Fitting a nanobody to the helices of an Hpt domain

This site asks a binder to handle several kinds of chemistry at once. Leucine, isoleucine and methionine offer greasy surface, glycines leave backbone exposed, and serines and a histidine offer hydrogen bonds. An aspartate and an arginine lie one helical turn apart, so a charge that attracts one risks repelling the other. The target is an Hpt domain-containing protein from Bacillales, and the binder is a 124-residue nanobody.

Target sequence: MKNNQHLIDEETVASIKALDEDGEGLFAGLIGMFKTDTPPRLEALRLALDSSDSASIAGIAHSLKSGSLSIGAGYFASLCASIEQQARRGDLTSSRSLDSLLASVFTDTCRALEQRME

Starting nanobody: QVQLVESGGGLVQPGGSLRLSCAASGFPIRLLPMGWFRQDPGKEREFVAALSPLGGKTAYADSVKGRFTISRDNAKNTLYLQMNNPKPEDTAVYYCARSDNIFNIRAIEDYYYWGQGTQVTVSS

The two are predicted to dock like this:
């Protein structure tokens, strides 16, 4: 089994669980929303990159970063943050390079998050 | 798709009361921070009130503390703002919003989903 500590901010995961004092399924619910909401945003990001729309790229990447930080997906969030920054300064070549990693990192991140539900 | 629809705005007399509603769809309202903001023409939107995930914490702007109450009904997936003893200064368009940042419910920059707003006018 591969070490996935670099994908997850353990302090954030612990903080989410501490908010859920009555066991109402907060972390599991947030993972479900992350798994549902992220693929359409990744597709929108890819289309914005295809059309070289720097403002849309930055906005979509910002949205992905914010949601990812809140669930403890720190590495995925860092990739989105880099894409946002690069797009705002017009470096779309670097943004496209990072975008190619997002689908596989997303998949690995979801698995890492699910392991922490158990 | 996330959708937020405000209702309940209108004309109210000073010292009266009014309740605003925000019907949410596309997500369970209990899992994410929800807030009310307001805007005067020509000004930036300002924070009014927010409710944390699961309802553990509330936050209010100083100008509305003790007069306004934020609440929600999870079964109806609806957020409320009870406005008691409104003043002419409370006249504004009121917006319902959802944040993805569960750790800081006051930060307007983390509110990405907004309703179209409902006008509240407090007569003089």
């Amino acid at each position: 089994m591969k070490n996935n500590q670099h994908l997850i901010d353990e302090e954030t995961v612990a903080s989410i669980k501490a908010l859920d004092e009555d066991g109402e399924g907060l972390f599991a619910g947030l993972i479900g929303m992350f798994k549902t909401d992220t693929p359409p945003r990744l597709e929108a990001l890819r289309l914005a990159l295809d059309s070289s729309d720097s403002a849309s790229i930055a906005g979509i990447a910002h949205s992905l970063k914010s949601g990812s930080l809140s669930i403890g997906a720190g590495y995925f969030a860092s990739l989105c943050a880099s894409i946002e920054q690069q797009a705002r300064r017009g470096d779309l070549t670097s943004s496209r390079s990072l975008d190619s990693l997002l689908a596989s990192v997303f998949t690995d991140t979801c698995r890492a998050l699910e392991q922490r539900m158990e | 798709q996330v959708q937020l629809v405000e209702s309940g705005g209108g004309l109210v007399q000073p010292g009266g009361s009014l309740r605003l509603s925000c019907a949410a769809s596309g997500f369970p309202i209990r899992l994410l921070p929800m807030g009310w903001f307001r805007q005067d023409p020509g000004k930036e939107r300002e924070f009014v009130a927010a409710l944390s995930p699961l309802g553990g914490k509330t936050a209010y702007a100083d100008s509305v503390k003790g007069r306004f109450t934020i609440s929600r009904d999870n079964a109806k997936n609806t957020l409320y703002l009870q406005m008691n003893n409104p003043k002419p200064e409370d006249t504004a368009v009121y917006y319902c919003a959802r944040s993805d940042n569960i750790f800081n419910i006051r930060a307007i920059e983390d509110y990405y989903y907004w309703g179209q707003g409902t006008q509240v006018t407090v007569s003089s």

All structures and outcomes here are computed predictions, and none has been tested by experiment. Residues are numbered sequentially along each chain, not by an antibody scheme. Every mutation is in the binder, and each mutant is compared with its parent, the best design so far.

1. L31F changes a CDR1 leucine that rests on target L26, G29 and M33. For binding to the target, the mutation is predicted to be beneficial. The phenylalanine keeps those partners and extends to the target's loop residues E24 and G25, although binder R30 loses its hydrogen bond to the E24 backbone. A broad, flat ring probably suits the surface that the glycines leave open. This mutant becomes the parent.

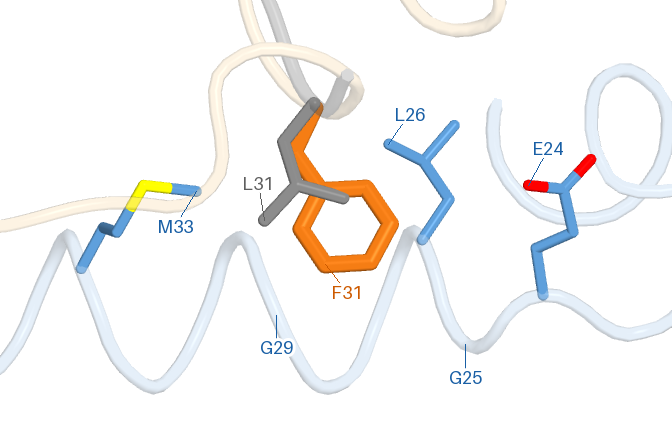
L31F beside target E24, G25, L26, G29 and M33, with the old side chain gray, the new one orange and target residues blue. Each close-up shows one of several predicted models, with close polar atoms joined by dashes; the text goes by what most predictions agree on, which may be fewer bonds.

2. E109H replaces a CDR3 glutamate that lies against target H62. The mutant performs on par with the parent in the model and is not kept. The new histidine only grazes H62, which suggests that neither the negative charge nor the close side-chain contact contributes much.

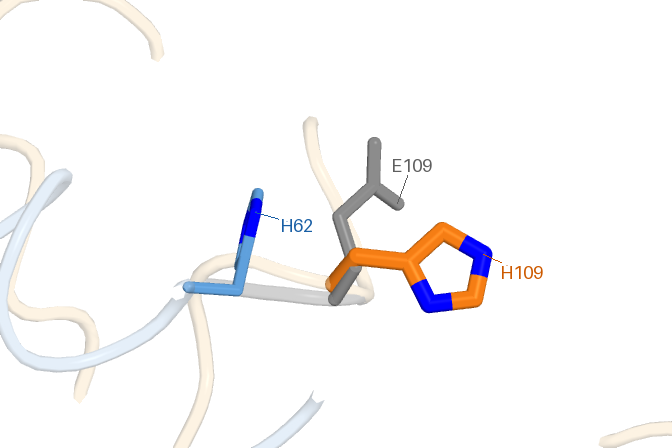
E109H beside target H62.

3. S99G + Y112A trims two CDR3 side chains. Binder S99 has no lasting target contact, while Y112 sits against target S63. Together, the mutations tighten predicted binding. A112 merely brushes target R41 and S63, and G99 still has no stable partner, but binder D100 now packs against target S66 and binder I102 against target S70. Less bulk or more flexibility may let the loop settle onto the helix, though neither mutation can be credited alone. Both are carried forward.

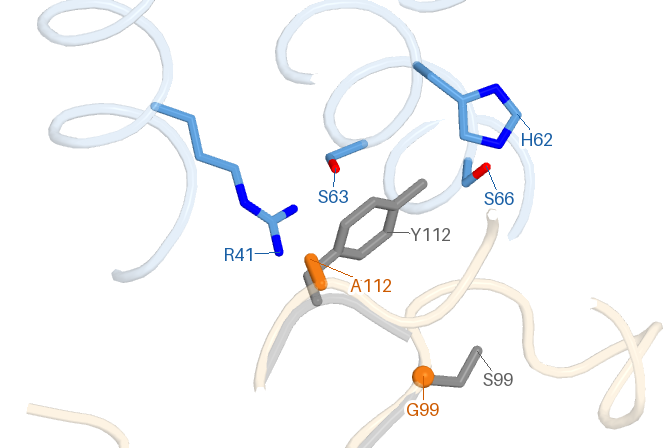
S99G + Y112A with target R41, H62, S63 and S66.

4. F31L restores the original leucine in place of the ring that spans target E24, G25, L26, G29 and M33. Computed affinity turns out lower. The leucine holds only G29 and M33, and binder L32 slips off target L30. This supports the idea that the ring's reach matters, even with CDR3 altered, and F31 stays.

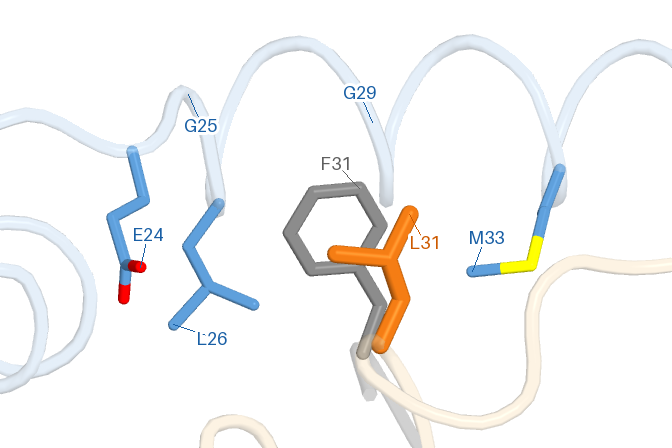
F31L with target E24, G25, L26, G29 and M33.

5. R98K alters a CDR3 arginine that forms a salt bridge with target D37 while sitting near the positive target R41. The mutant is predicted to be by far the weaker binder and is discarded. Lysine loses the bridge yet remains near R41. Binder F31 and L32 also lose some packing, although binder D100 gains a hydrogen bond to target S63. Positive charge alone seems insufficient: reaching D37 probably takes arginine's longer side chain and forked guanidinium group.

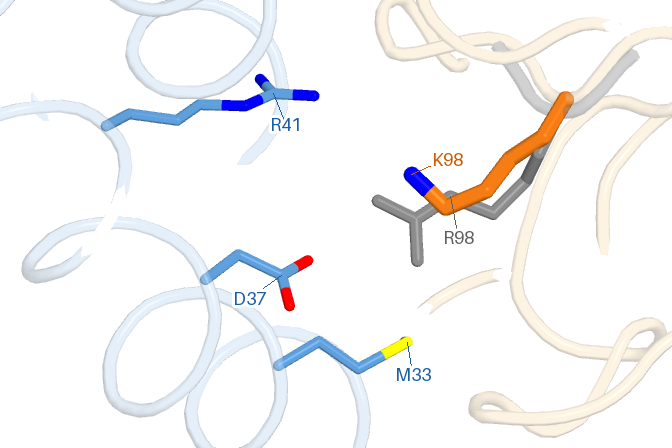
R98K with target M33, D37 and R41.

6. N101E puts an acid at a CDR3 position that lightly touches target S66 and S70. The predicted effect on binding is detrimental, so N101 remains. The glutamate hydrogen-bonds to S70, but binder F103 moves from target T12 and S70 to I16 and L19, and binder I102 also meets I16. The new bond may not repay the cost of shifting the loop and stripping water from a carboxylate.

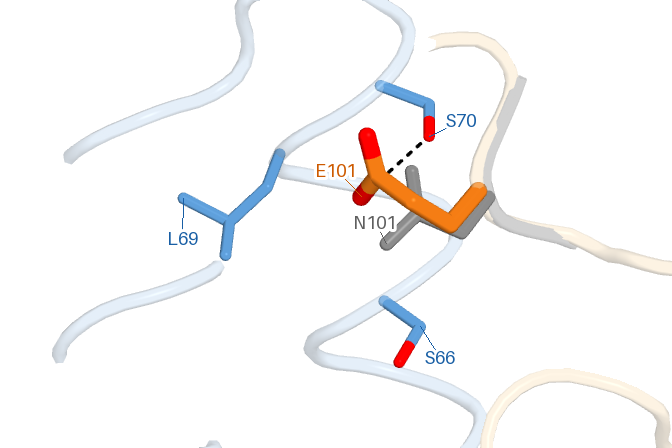
N101E with target S66, L69 and S70.

7. F103Y + D110L changes two CDR3 residues: F103 packs against target T12, S15 and S70, and D110 hydrogen-bonds to target H62 and S66. In the model, the mutant performs worse than the parent and is dropped. The tyrosine only skims its patch, the leucine side chain cannot form hydrogen bonds, and binder I102 loses its packing with S70. Either mutation could be responsible.

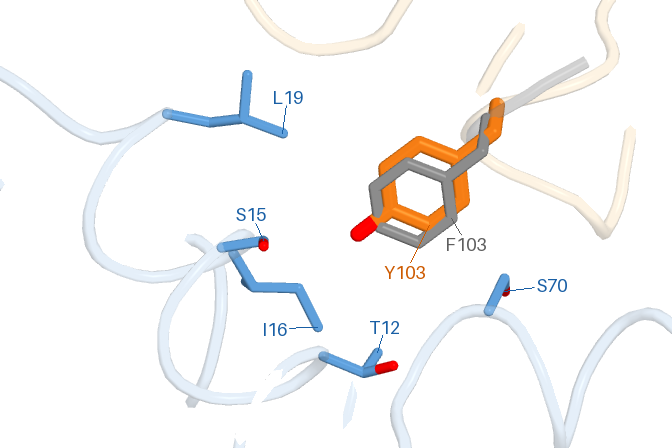
F103Y with target T12, S15, I16, L19 and S70.

8. L32W + A112G enlarges a CDR1 residue lying on target L30 and M33, and removes a CDR3 methyl group that grazes target R41 and S63. Built into the parent, the pair greatly loosens modelled binding and is rejected. W32 keeps the leucine's partners, while G112 has no persistent contact. Among other shifts, binder F31 leaves target E24 and M33, and binder F27 arrives at M33. Tryptophan may crowd CDR1, or glycine may make CDR3 too mobile, and this mutant cannot separate the two.

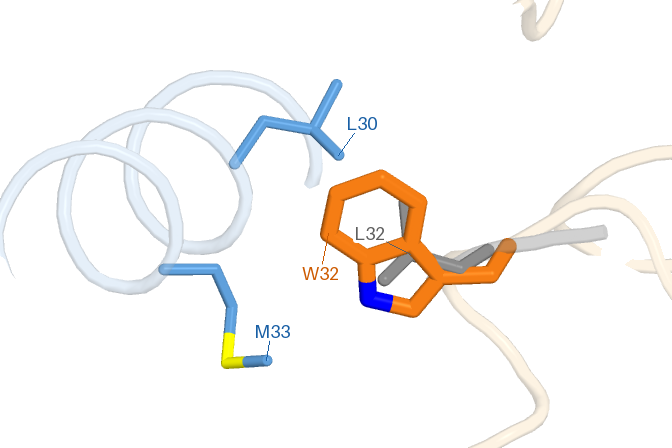
L32W with target L30 and M33.

9. F103V puts a short, branched side chain in place of the ring on target T12, S15 and S70. Predicted affinity comes out far lower, and F103 is retained. Valine makes only faint contact with S15. The pose also shifts, and despite some new contacts, binder I102 loses its backbone hydrogen bond to S70. A large ring probably spans the gap to these helices and steadies the neighboring backbone.

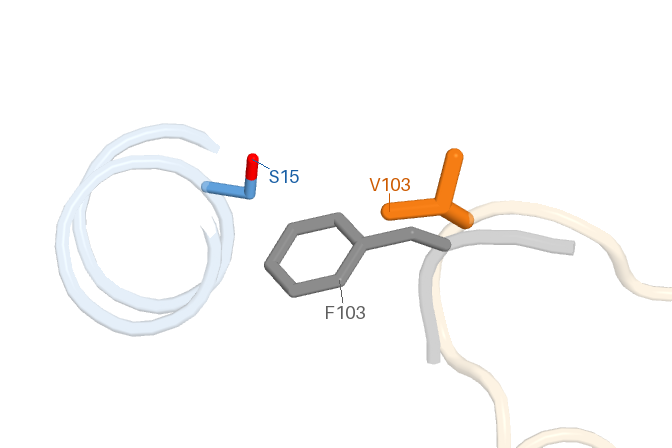
F103V near target S15, with the old binder laid onto the new pose.

10. D100L removes a CDR3 charge that pairs with target R41 but lies near the negative target D37. The aspartate also packs against target S66 and makes a backbone hydrogen bond to target S70. This mutant is expected to be the weaker binder and is set aside. Leucine keeps the S66 and S70 contacts and adds target S63, while binder Y113 gains a hydrogen bond to R41. The lost salt bridge appears to outweigh both these gains and the relief of repulsion.

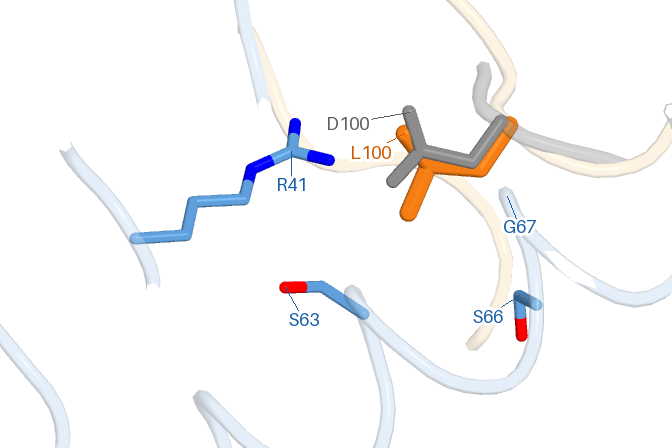
D100L with target R41, S63, S66 and G67.

11. Y113H replaces a CDR3 tyrosine in glancing contact with target D37 and R41. The mutation is computed to be detrimental to binding, so the tyrosine stays. Histidine forms a hydrogen bond to R41, but binder D100 comes away from target S66. The smaller ring may support the loop less well. As with N101E, a new hydrogen bond does not guarantee a better design.

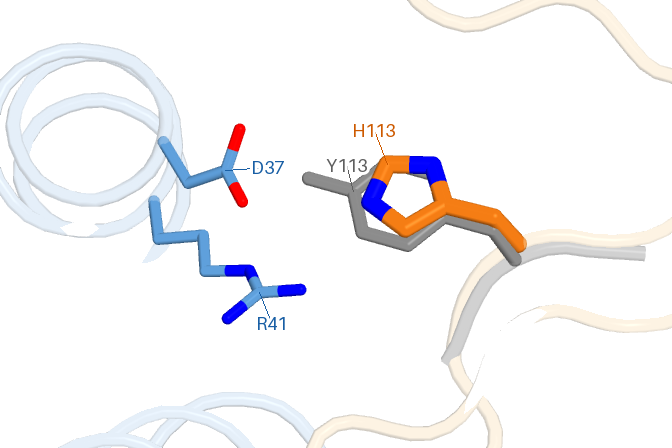
Y113H with target D37 and R41.

12. L32F places a ring where the CDR1 leucine meets target L30 and M33. The mutant fares worse than the parent in the prediction and is not adopted. F32 touches the same residues, while binder F27 replaces binder F31 on M33. The contacts do not clearly explain the loss, but the resemblance to the tryptophan mutant suggests there is little room for bulk here.

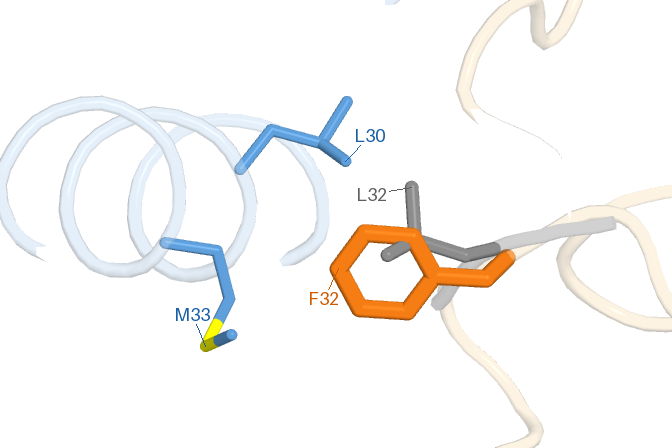
L32F with target L30 and M33.

13. L32A cuts the same leucine, on target L30 and M33, back to a methyl group. The mutation tightens predicted binding and joins the parent. A32 touches only M33, binder F27 again takes over from F31 there, and binder Y113 now packs against target D37. The exchange at M33 also occurs with phenylalanine and tryptophan, so it cannot explain the gain alone. More plausibly, a small residue lets the surrounding rings settle without strain.

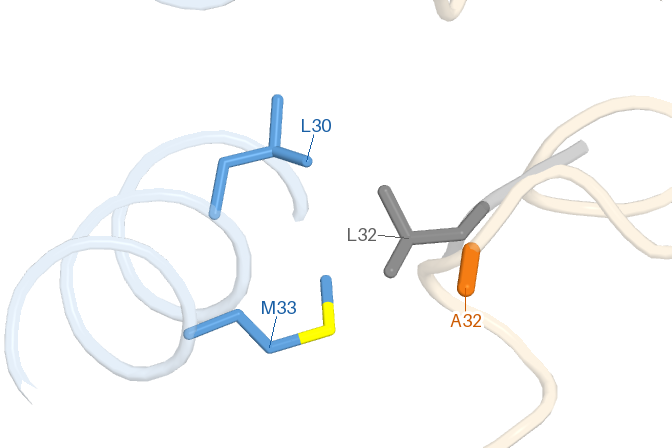
L32A with target L30 and M33.

14. F31Y + F103Y adds a hydroxyl to each of two rings. Binder F31 covers target E24, G25, L26 and G29, and binder F103 covers target T12, S15 and S70. Modelled affinity is essentially unchanged, and the parent stands. Y31 hydrogen-bonds to the E24 backbone and reaches target M33, binder R30 forms a salt bridge with E24, and Y103 keeps only S70. Gains and losses may cancel, or both mutations may simply be tolerated.

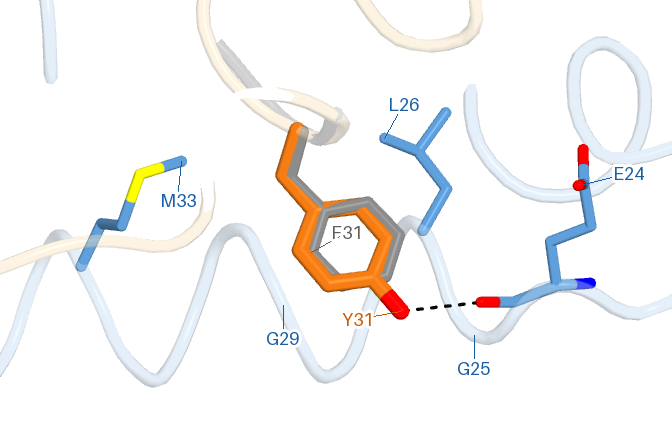
F31Y with target E24, G25, L26, G29 and M33.

15. E109Q + D110L neutralizes adjacent CDR3 acids. E109 makes a backbone hydrogen bond to target H62, and D110 bonds to target H62 and S66. The mutant is the weaker binder in the model and goes no further. Both new residues make only marginal contact, and binder D100, I102 and F103 each lose some packing. D110L is the likelier cause, since it appears in two unfavorable pairs and position 109 tolerates histidine, but it has not been tested alone.

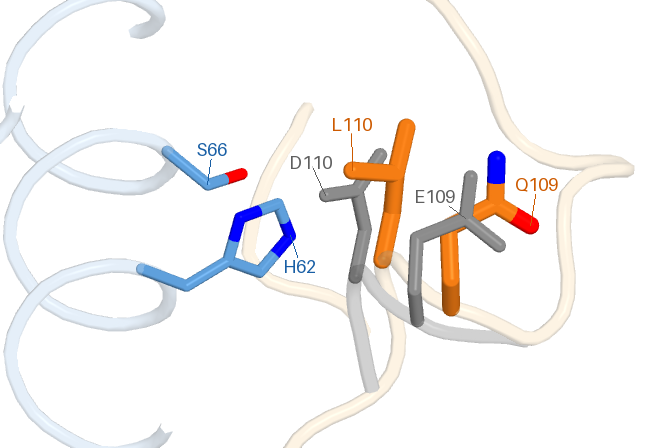
E109Q + D110L with target H62 and S66.

16. F27S + I102M changes a CDR1 ring on target M33 and a CDR3 isoleucine that lies against target L30 and S70, with a backbone hydrogen bond to the latter. The pair is predicted to be severely detrimental to binding and is abandoned. Methionine preserves the isoleucine's contacts, whereas serine loses hold of the target. Binder F31, L54 and Y113 also lose packing with target E24, D20 and D37, respectively. Removing the ring is a plausible cause, although a cost from the more flexible methionine cannot be excluded.

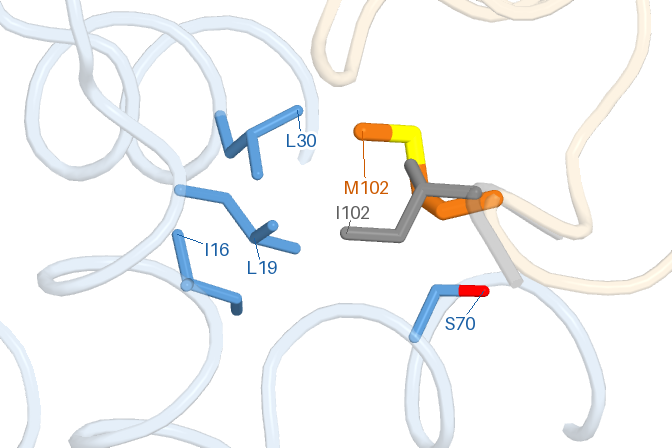
I102M with target I16, L19, L30 and S70.

17. F31Y, now alone, modifies the ring over target E24, G25, L26 and G29. Its predicted performance is about level with the parent, which keeps phenylalanine. Tyrosine again bonds to the E24 backbone and touches target M33, perhaps gaining only enough to repay the hydroxyl's lost bonds to water. Comparison with mutant 14 suggests that F103Y is also roughly neutral, which adds to the suspicion of D110L in mutant 7.

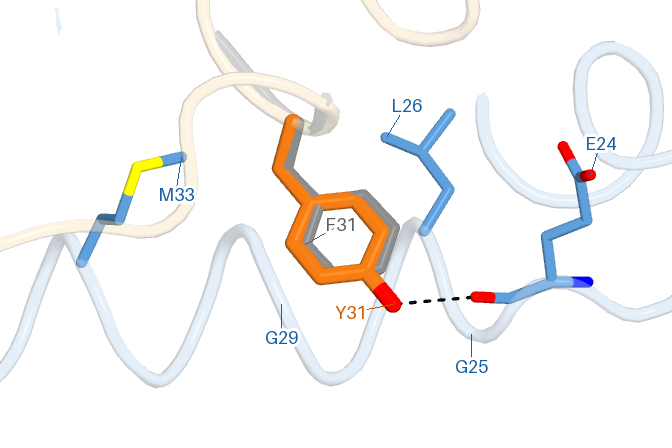
F31Y beside target E24, G25, L26, G29 and M33.

18. F31I exchanges that ring, on target E24, G25, L26 and G29, for a branched aliphatic side chain. The mutation loosens computed binding and is not kept. Isoleucine contacts target L26, G29 and M33 but misses E24 and G25, as leucine does. Since both aromatic residues reach this part of the loop, shape and reach seem to matter more than hydrophobicity alone.

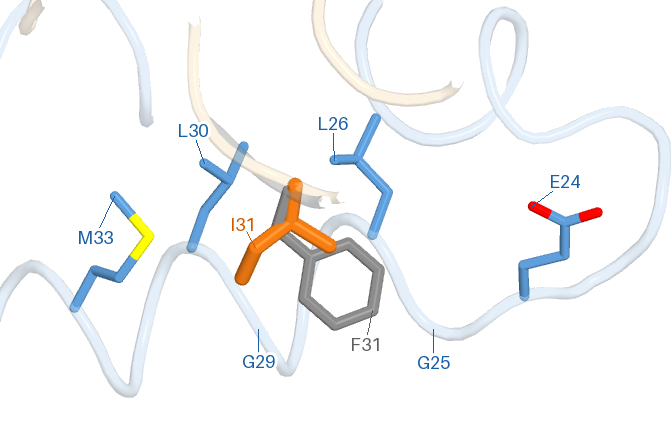
F31I with target E24, G25, L26, G29, L30 and M33.

The best design overall is mutant 13, which carries L31F + L32A + S99G + Y112A. It is predicted to be far better than the starting nanobody, and its interface is modelled with confidence.

Final nanobody: QVQLVESGGGLVQPGGSLRLSCAASGFPIRFAPMGWFRQDPGKEREFVAALSPLGGKTAYADSVKGRFTISRDNAKNTLYLQMNNPKPEDTAVYYCARGDNIFNIRAIEDYAYWGQGTQVTVSS

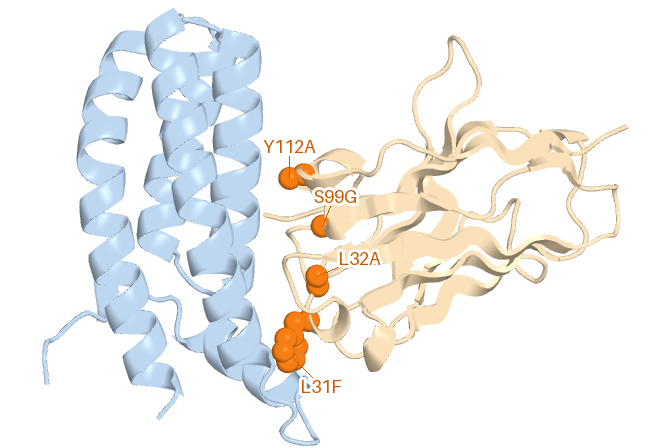
The whole final complex, with the target pale blue, the binder pale orange and the side chains that differ from the start as orange spheres.

On the greasy side of this target, the predictions favor aromatic rings in CDR1 with a small residue beside them. Binder position 31 does best with phenylalanine or tyrosine, lying across target E24, G25, L26 and G29. Alanine is preferred at binder position 32, where it shares target M33 with binder F27. In CDR2, L54 covers target D20, E24 and L26, though its contribution is untested.

In CDR3, the predictions favor matching each target charge with its own partner: binder R98 with target D37, and binder D100 with target R41, with binder Y113 hydrogen-bonding to both target residues. They also favor an aromatic ring at binder position 103, near target T12, S15 and S70. Less certainly, they support keeping binder D110 for target H62 and S66, and the backbone bond from binder I102 to S70. Glycine at binder position 99 and alanine at 112 help when introduced together.

The changes the predictions disfavor in the binder are aliphatic residues at 31, bulk at 32, lysine at 98, leucine at 100 and a short side chain at 103. They also weigh against glutamate at 101 and histidine at 113, each of which gains a hydrogen bond while disturbing packing elsewhere in the loop.